Our target is a DUF3303 domain-containing protein from Actinomycetota.

Here is the target sequence: MADSVLLFGWGVPIPGRETKALQVFGEAVEYFARLERDGRIEGMEPMLLEEHGGDLGGFFLIRGDHDGLAGLRGDDEFQRMVARAGLVVSNVGVVAGMTGERLQRLMAMWQEQVAELAEPAAMTAHA

And here is the starting nanobody, numbered sequentially along the chain: EVQLVESGGGVVQPGGSLRLSCVASRITVRLSIIAWYRQTPGNQRDWLATITLLGKLTYADSVKGRFTVSRDNAKNTVYLQMNSLRPEDTALYYCRDLLTQYWGQGTLVTVSS

Co-folded model of the target and the binder:
């Protein structure tokens, strides 16, 4: 089970570039299908959002392991795909996320920091 | 629910031809991205070819020049024309909709004398 994701998001097609946006979308879907086949990602699910007044109109949810997805972000072919997307759709962004056991570890770490910040000043009194 | 149904598989001699069909329901093939794959026992599914939203065709090097993808939008069907078949083309052939991630059931192609 994947413990990491990349959210490759965008807004809307840039006016006048709608046909090229469809072309680049198809290129991206085929590209991620190749990465899945080659075992570099666990899978990719495309999603289009209903209109909601915000900047996110759609995204690819890309699942994989942490180190694999981190390496993917540095891959020249991946970076070229991000660049192509930015020329045809608005608000392109790629952000990493955590799921499964990594999410649980993050939540535990966060709870520890909440507790540390709530501790009385006695923790600073080591005299 | 999206359904993809492959057909047209069968037994053929080396050098022969077959045309596979992928009939879709609850999606429109012209508005999707359809890919063909094949699988031999004990192996991963190998990608063969893709037809994209705008009709762009891409092929794996192993089948380029021998296999051709086409689309009939009126019948909501994608075809895989396989020519100059070889024994190593023996496999279970699948179509897949890359937008919904659904697979067809597969159709068996056997190339033997």
């Amino acid at each position: 089970m994947a413990d990491s994701v990349l959210l490759f998001g965008w807004g809307v097609p840039i006016p006048g570039r709608e046909t090229k946006a469809l072309q680049v979308f198809g290129e991206a879907v085929e590209y991620f299908a190749r990465l899945e086949r080659d075992g570099r990602i666990e899978g990719m699910e495309p999603m289009l959002l209903e209109e909601h007044g915000g900047d996110l109109g759609g995204f690819f949810l890309i699942r994989g392991d942490h180190d694999g997805l981190a390496g993917l972000r540095g891959d020249d072919e991946f970076q070229r795909m991000v660049a192509r997307a930015g020329l045809v759709v608005s608000n392109v962004g790629v952000v990493a996320g955590m799921t499964g056991e990594r999410l649980q570890r993050l939540m535990a770490m966060w709870q520890e920091q909440v507790a540390e910040l709530a501790e009385p000043a006695a923790m600073t009194a080591h005299a | 629910e999206v359904q993809l149904v492959e057909s047209g598989g069968g037994v053929v001699q080396p050098g022969g031809s077959l045309r596979l069909s992928c009939v879709a329901s609850r999606i429109t093939v012209r508005l999707s991205i359809i890919a063909w794959y094949r699988q031999t026992p004990g192996n991963q599914r190998d990608w063969l070819a893709t037809i994209t939203l705008l009709g762009k065709l891409t092929y794996a090097d192993s089948v380029k020049g021998r296999f051709t993808v086409s689309r009939d939008n009126a019948k909501n069907t994608v075809y895989l024309q396989m020519n100059s078949l070889r024994p190593e083309d023996t496999a279970l052939y699948y179509c897949r909709d890359l937008l919904t991630q659904y697979w067809g059931q597969g159709t068996l192609v056997t190339v033997s004398s």

All the structures and binding effects we discuss are computed, not measured.

We begin in the binder's CDR2, changing Leu54 to Met, and predicted binding against the starting design, our baseline, is a tie. Leucine rests against the target's Gln23, while the longer, more flexible methionine also reaches Leu22. That extra reach brings no evident benefit, so the baseline stays.

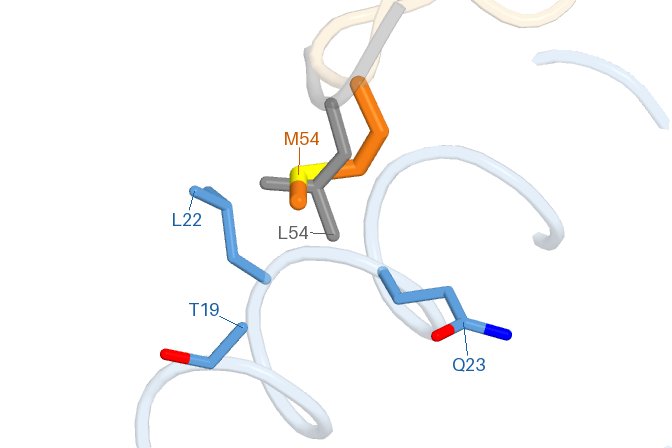
Leu54 to Met beside target Thr19, Leu22 and Gln23, with the old side chain gray, the new one orange and target residues blue. Dashes in these pictures mark polar contacts in a single prediction; the text counts only contacts that most of the models share.

Compared with the baseline, the binder carrying Leu53 to Ala shows a loss of predicted affinity. This CDR2 leucine sits against Leu22 and Phe25, a hydrophobic patch on a target helix. With alanine, the binder cannot be placed reliably, perhaps because a lone methyl group covers too little of that patch.

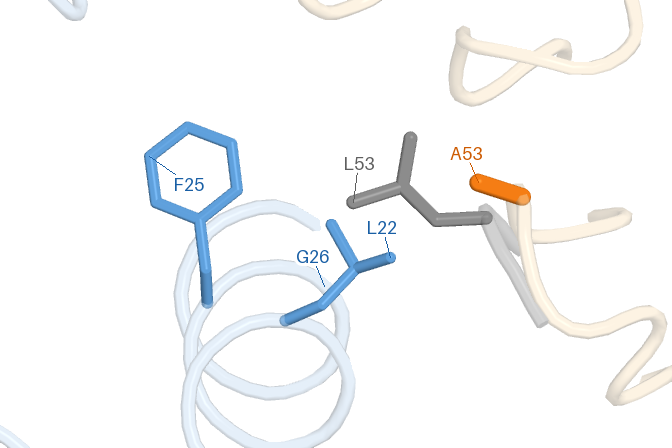
Leu53 to Ala, with target Leu22, Phe25 and Gly26.

Next come Thr58 to Ile in CDR2 and Leu98 to Phe in CDR3, and predicted binding is sharply reduced. Thr58 only grazes the target's Glu30, whereas Leu98 lies against its Val29 and Ala33. The variant has no dependable docking position. An aromatic ring may fit poorly there, but this step cannot separate the substitutions.

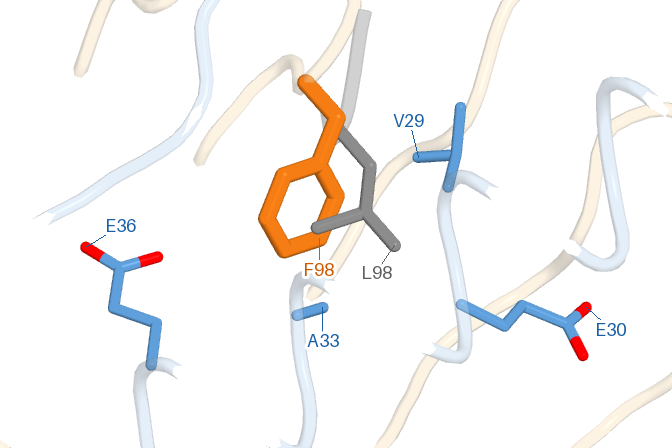
Leu98 to Phe, with target Val29, Glu30, Ala33 and Glu36.

Our model suggests that Arg96 to Leu with Leu99 to Ala, both in CDR3, greatly hinders recognition of the target. Arg96 forms a salt bridge with the target's Glu36, and Leu99 covers its Phe25 and Val29. The pair removes a charge and trims a hydrophobic side chain, and either could explain why the modelled complex becomes uncertain.

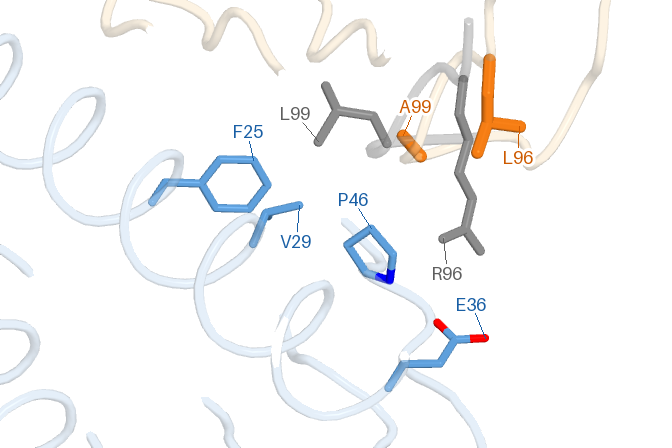
Leu99 to Ala and Arg96 to Leu, with target Phe25, Val29, Glu36 and Pro46.

The variant combining Leu98 to Lys and Leu99 to Phe is predicted to engage the target far less strongly than the baseline. These neighboring leucines share the target's Val29, with Ala33 on one side and Phe25 on the other. Bringing both a charge and a rigid ring to this nonpolar surface plausibly spoils the fit, and no clear binding mode emerges.

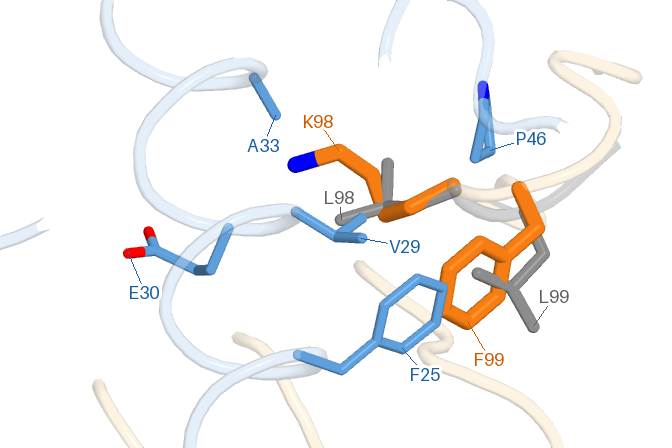
Leu99 to Phe and Leu98 to Lys, with the variant laid onto the earlier design's pose beside target Phe25, Val29, Glu30, Ala33 and Pro46.

For Thr50 to Asn, in CDR2, predicted binding improves. Threonine simply leans on the target's Glu30. Asparagine keeps that contact and adds a hydrogen bond, and the binder's Thr52 now meets Glu30 as well. An amide is a good donor for a carboxylate, which probably explains the gain. We carry Asn50 forward in the new baseline.

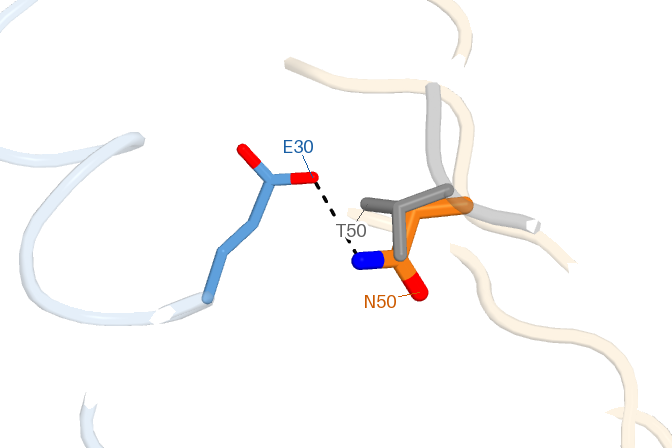
Thr50 to Asn, with target Glu30.

Now we set Leu54 to Met against this baseline, and the predicted advantage goes to the baseline. In this background, leucine already touches both Leu22 and Gln23 of the target, while methionine holds only Leu22. The lost contact may account for the drop. Notice that the same substitution can fare differently once another position changes.

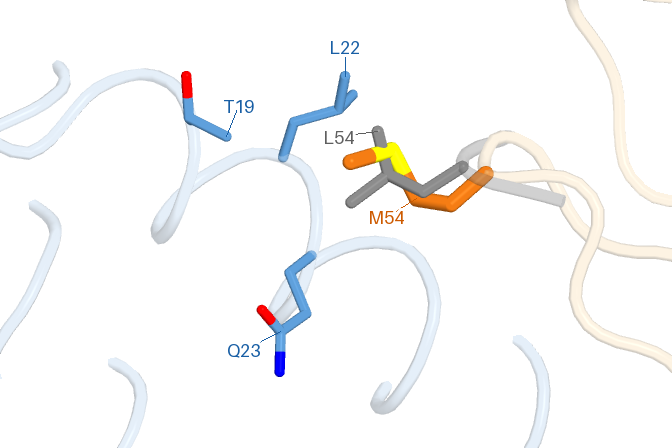
Leu54 to Met, with target Thr19, Leu22 and Gln23.

With Leu54 to Phe and Leu98 to Val, the binder shows a large loss of predicted affinity relative to the baseline. One substitution adds bulk where the binder meets the target's Leu22 and Gln23, and the other shortens its reach toward Val29 and Ala33. The variant's placement is too uncertain to show which matters more.

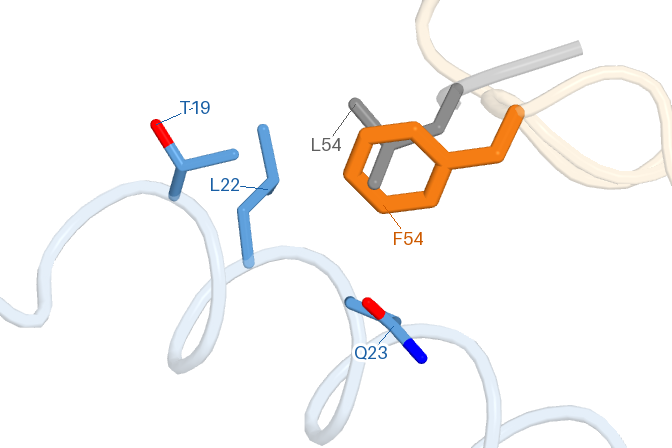
Leu54 to Phe, with target Thr19, Leu22 and Gln23.

After Thr58 to Leu and Arg96 to Lys, computed binding is reduced. In the current baseline, Thr58 hydrogen-bonds to the target's Glu30, while leucine, lacking a hydroxyl, merely brushes it. Lysine preserves the salt bridge to the target's Glu36. The missing hydrogen bond is the visible difference, although the shorter charged group of lysine could contribute too.

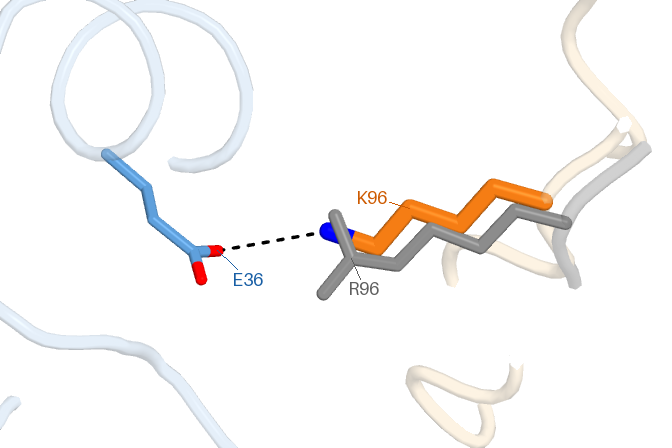
Arg96 to Lys, with target Glu36.

The model suggests that Thr58 to Asn with Leu98 to Ile severely impairs recognition. Both look conservative: asparagine could in principle still donate a hydrogen bond to the target's Glu30, and isoleucine offers its Val29 and Ala33 the same bulk as leucine. Yet no trustworthy complex results. Isoleucine branches closer to the backbone, so shape may matter, but neither substitution is isolated.

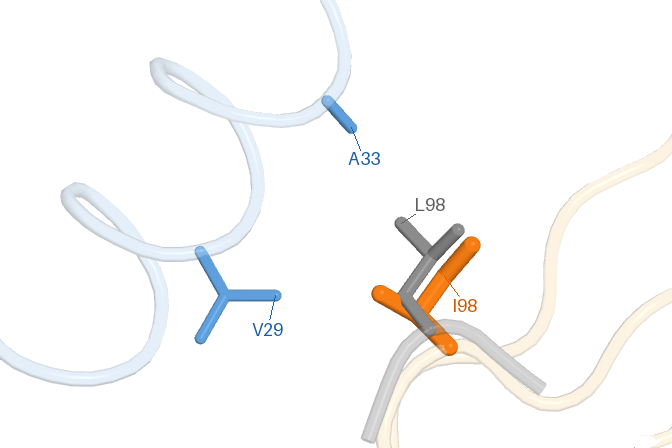
Leu98 to Ile, with target Val29 and Ala33.

Leu98 to Phe, taken alone, is expected to engage the target much less strongly than the baseline. Leucine's contacts with the target's Val29 and Ala33 give way to an unresolved binding mode. Here we can attribute the loss to a single position. Phenylalanine is amply hydrophobic, so the likely problem is fitting its broad, flat ring against the helix.

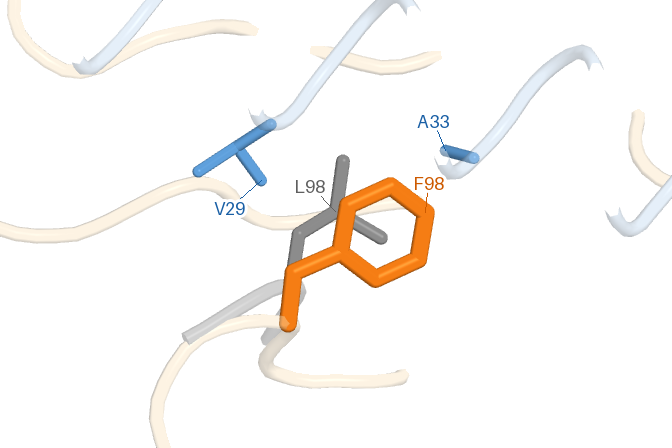
Leu98 to Phe, with target Val29 and Ala33.

For Leu53 to Val, predicted binding deteriorates steeply. Leucine reaches the target's Leu22 and Phe25, and with valine the model cannot settle on how the partners meet. Both alanine and valine have now lost ground here, which suggests that this patch needs a side chain with at least leucine's reach.

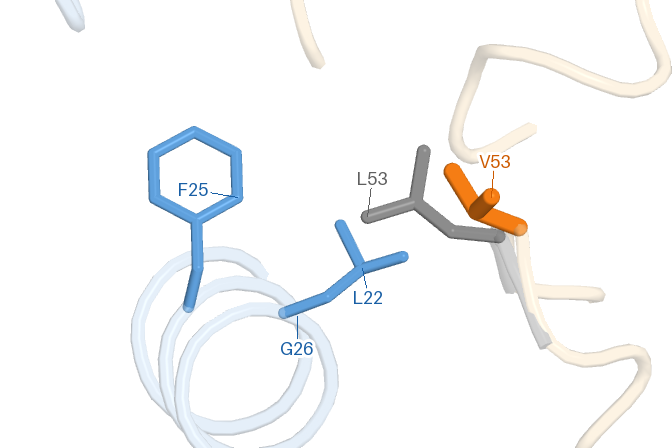
Leu53 to Val, with target Leu22, Phe25 and Gly26.

In Leu54 to Tyr versus the baseline, the baseline has the predicted advantage. Tyrosine stays against the target's Gln23 but gives up Leu22, and its hydroxyl finds no hydrogen bond to compensate. As with methionine in this background, computed binding falls when only one of those neighbors is held.

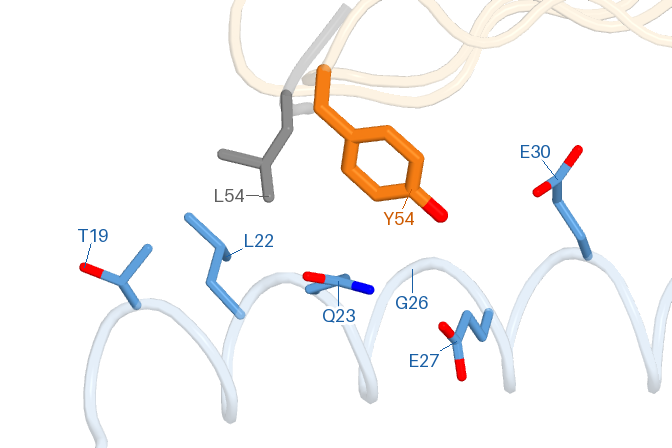
Leu54 to Tyr, with target Thr19, Leu22, Gln23, Gly26, Glu27 and Glu30.

The binder carrying Leu53 to Tyr and Leu98 to Asn shows lower predicted affinity than the baseline. Tyrosine keeps the contacts with the target's Leu22 and Phe25 and adds hydrogen bonds to the backbone of Leu22 and Gly26. The polar asparagine, however, only skims the target's Val29 and Ala33.

Elsewhere, the binder's Thr52 and Thr58 let go of Glu30, and its framework Tyr37 replaces Trp47 against the target's Arg37. These losses may outweigh the new bonds, and we cannot judge Tyr53 by itself.

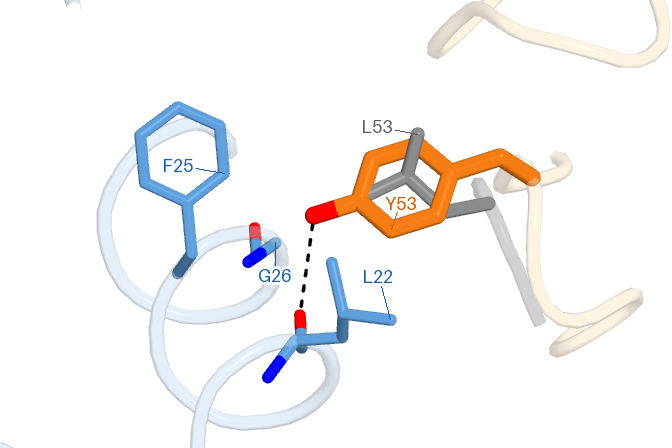
Leu53 to Tyr, with target Leu22, Phe25 and Gly26.

Following Asn50 to Asp and Leu54 to Pro, predicted binding is greatly reduced, with no credible docked arrangement. Aspartate replaces a hydrogen-bond donor with a negative charge beside the target's Glu30, which should repel it. Proline constrains the CDR2 backbone and removes the leucine that met the target's Leu22 and Gln23. Either could be costly.

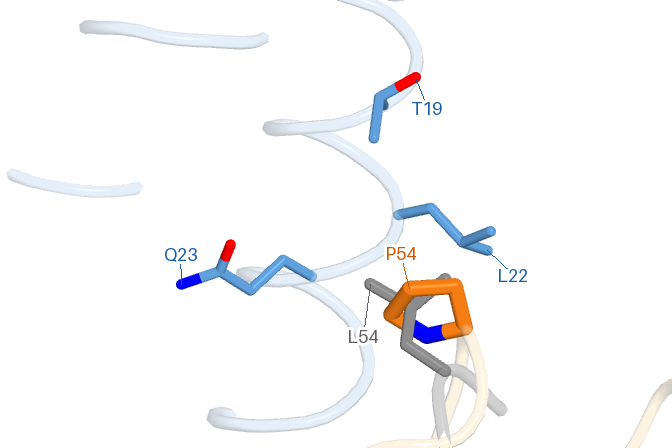
Leu54 to Pro, with target Thr19, Leu22 and Gln23.

Our model suggests that Asn50 to Tyr with Leu99 to Glu strongly hinders recognition. A large ring replaces the amide bonded to the target's Glu30, and a carboxylate replaces the leucine nestled among its Phe25, Val29 and Pro46. Crowding and the cost of burying a charge are both plausible causes, but the new contacts cannot be read with confidence.

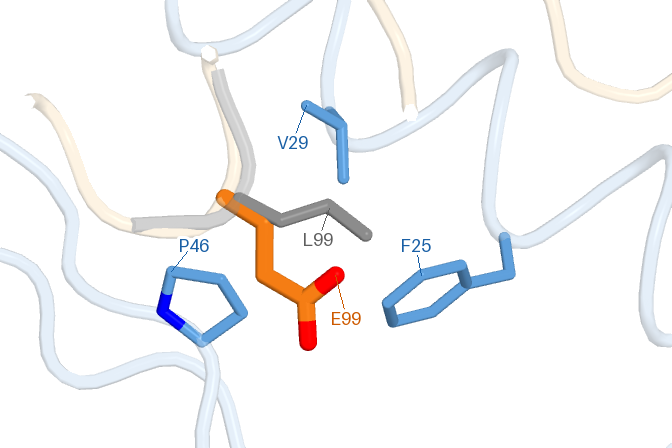
Leu99 to Glu, with the variant laid onto the earlier design's pose beside target Phe25, Val29 and Pro46.

The Thr52 to Asn variant, changed in CDR2, is predicted to engage the target more strongly than the baseline. Threonine only rests against the target's Glu30, whereas asparagine hydrogen-bonds to it. The binder's Ile33, in CDR1, also gains contact with Glu30, while Thr58 loses its bond there. The new arrangement apparently suits the glutamate better, and Asn52 joins Asn50 in the baseline.

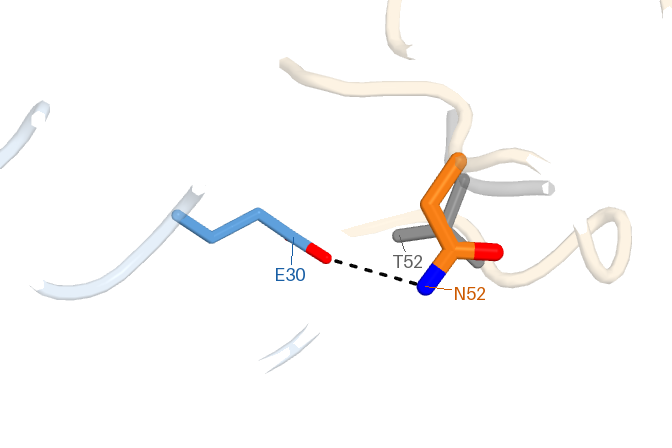
Thr52 to Asn, with target Glu30.

For Leu54 to Met together with Arg96 to Tyr, modelled binding improves. Methionine touches the target's Leu22 and Gln23, just as leucine does. Tyrosine gives up the salt bridge to Glu36 and makes no lasting target contact. Meanwhile, the binder's Tyr37 comes against the target's Arg37, and its Leu98 extends to Glu30.

The contacts at the substituted positions do not explain the gain, though a small shift in seating might. Methionine alone did not help in earlier backgrounds, but Tyr96 is never tested alone, so we credit the pair and carry both forward.

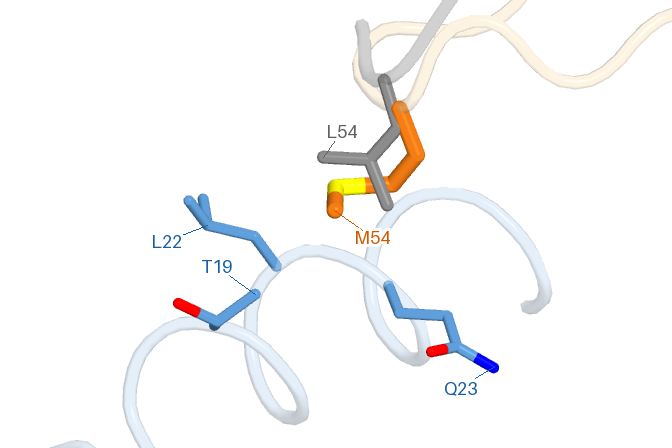
Leu54 to Met, with target Thr19, Leu22 and Gln23.

When we compare Ile33 to Phe plus Leu98 to Lys with the baseline, the prediction favors the baseline by a wide margin. The binder's Ile33 fits against the target's Gly26, Val29 and Glu30, and Leu98 against Val29, Glu30 and Ala33. A ring may crowd the first site and a charge may be unwelcome at the second, but the variant's docking is too doubtful to tell.

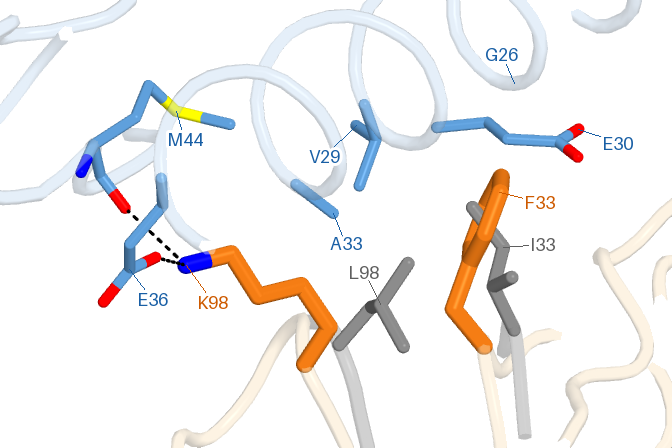
Leu98 to Lys and Ile33 to Phe, with target Gly26, Val29, Glu30, Ala33, Glu36 and Met44.

Our best design therefore carries Thr50 to Asn, Thr52 to Asn, Leu54 to Met and Arg96 to Tyr. It is predicted to bind far better than the starting nanobody, with a confidently modelled interface.

Here is its sequence: EVQLVESGGGVVQPGGSLRLSCVASRITVRLSIIAWYRQTPGNQRDWLANINLMGKLTYADSVKGRFTVSRDNAKNTVYLQMNSLRPEDTALYYCYDLLTQYWGQGTLVTVSS

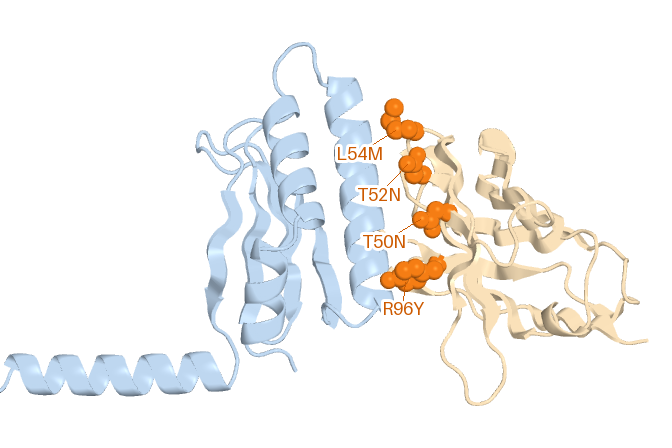
The final complex, with the target pale blue, the binder pale orange and side chains that differ from the start as orange spheres.

So what does this target want? The predictions favor aliphatic side chains along its helical face: the binder's Leu53 against Leu22, Leu98 against Val29 and Ala33, Leu99 against Phe25 and Val29, and Ile33 over Gly26 and Val29. They argue against shortening Leu53 or putting phenylalanine at position 98. Every variant altering Leu98, Leu99 or Ile33 loses ground, including those that introduce charges, although most of that evidence comes from paired substitutions.

At the target's Glu30, the predictions favor neutral hydrogen-bond donors, with asparagine at binder positions 50 and 52 each helping in its own step. Aspartate and tyrosine at 50 look unpromising, though each is seen only in a pair. Position 54 does best with leucine or, depending on background, methionine touching both Leu22 and Gln23 of the target, and tyrosine there is best avoided.

Around this core, the binder's Tyr37 and Trp47 lie against the target's Arg37, and its Gln101 hydrogen-bonds to the backbone of Met44 in a target strand, though none of these is varied. The salt bridge to Glu36 appears dispensable in the final background. Above all, the predictions favor well-fitted leucines on the helix and amides around Glu30.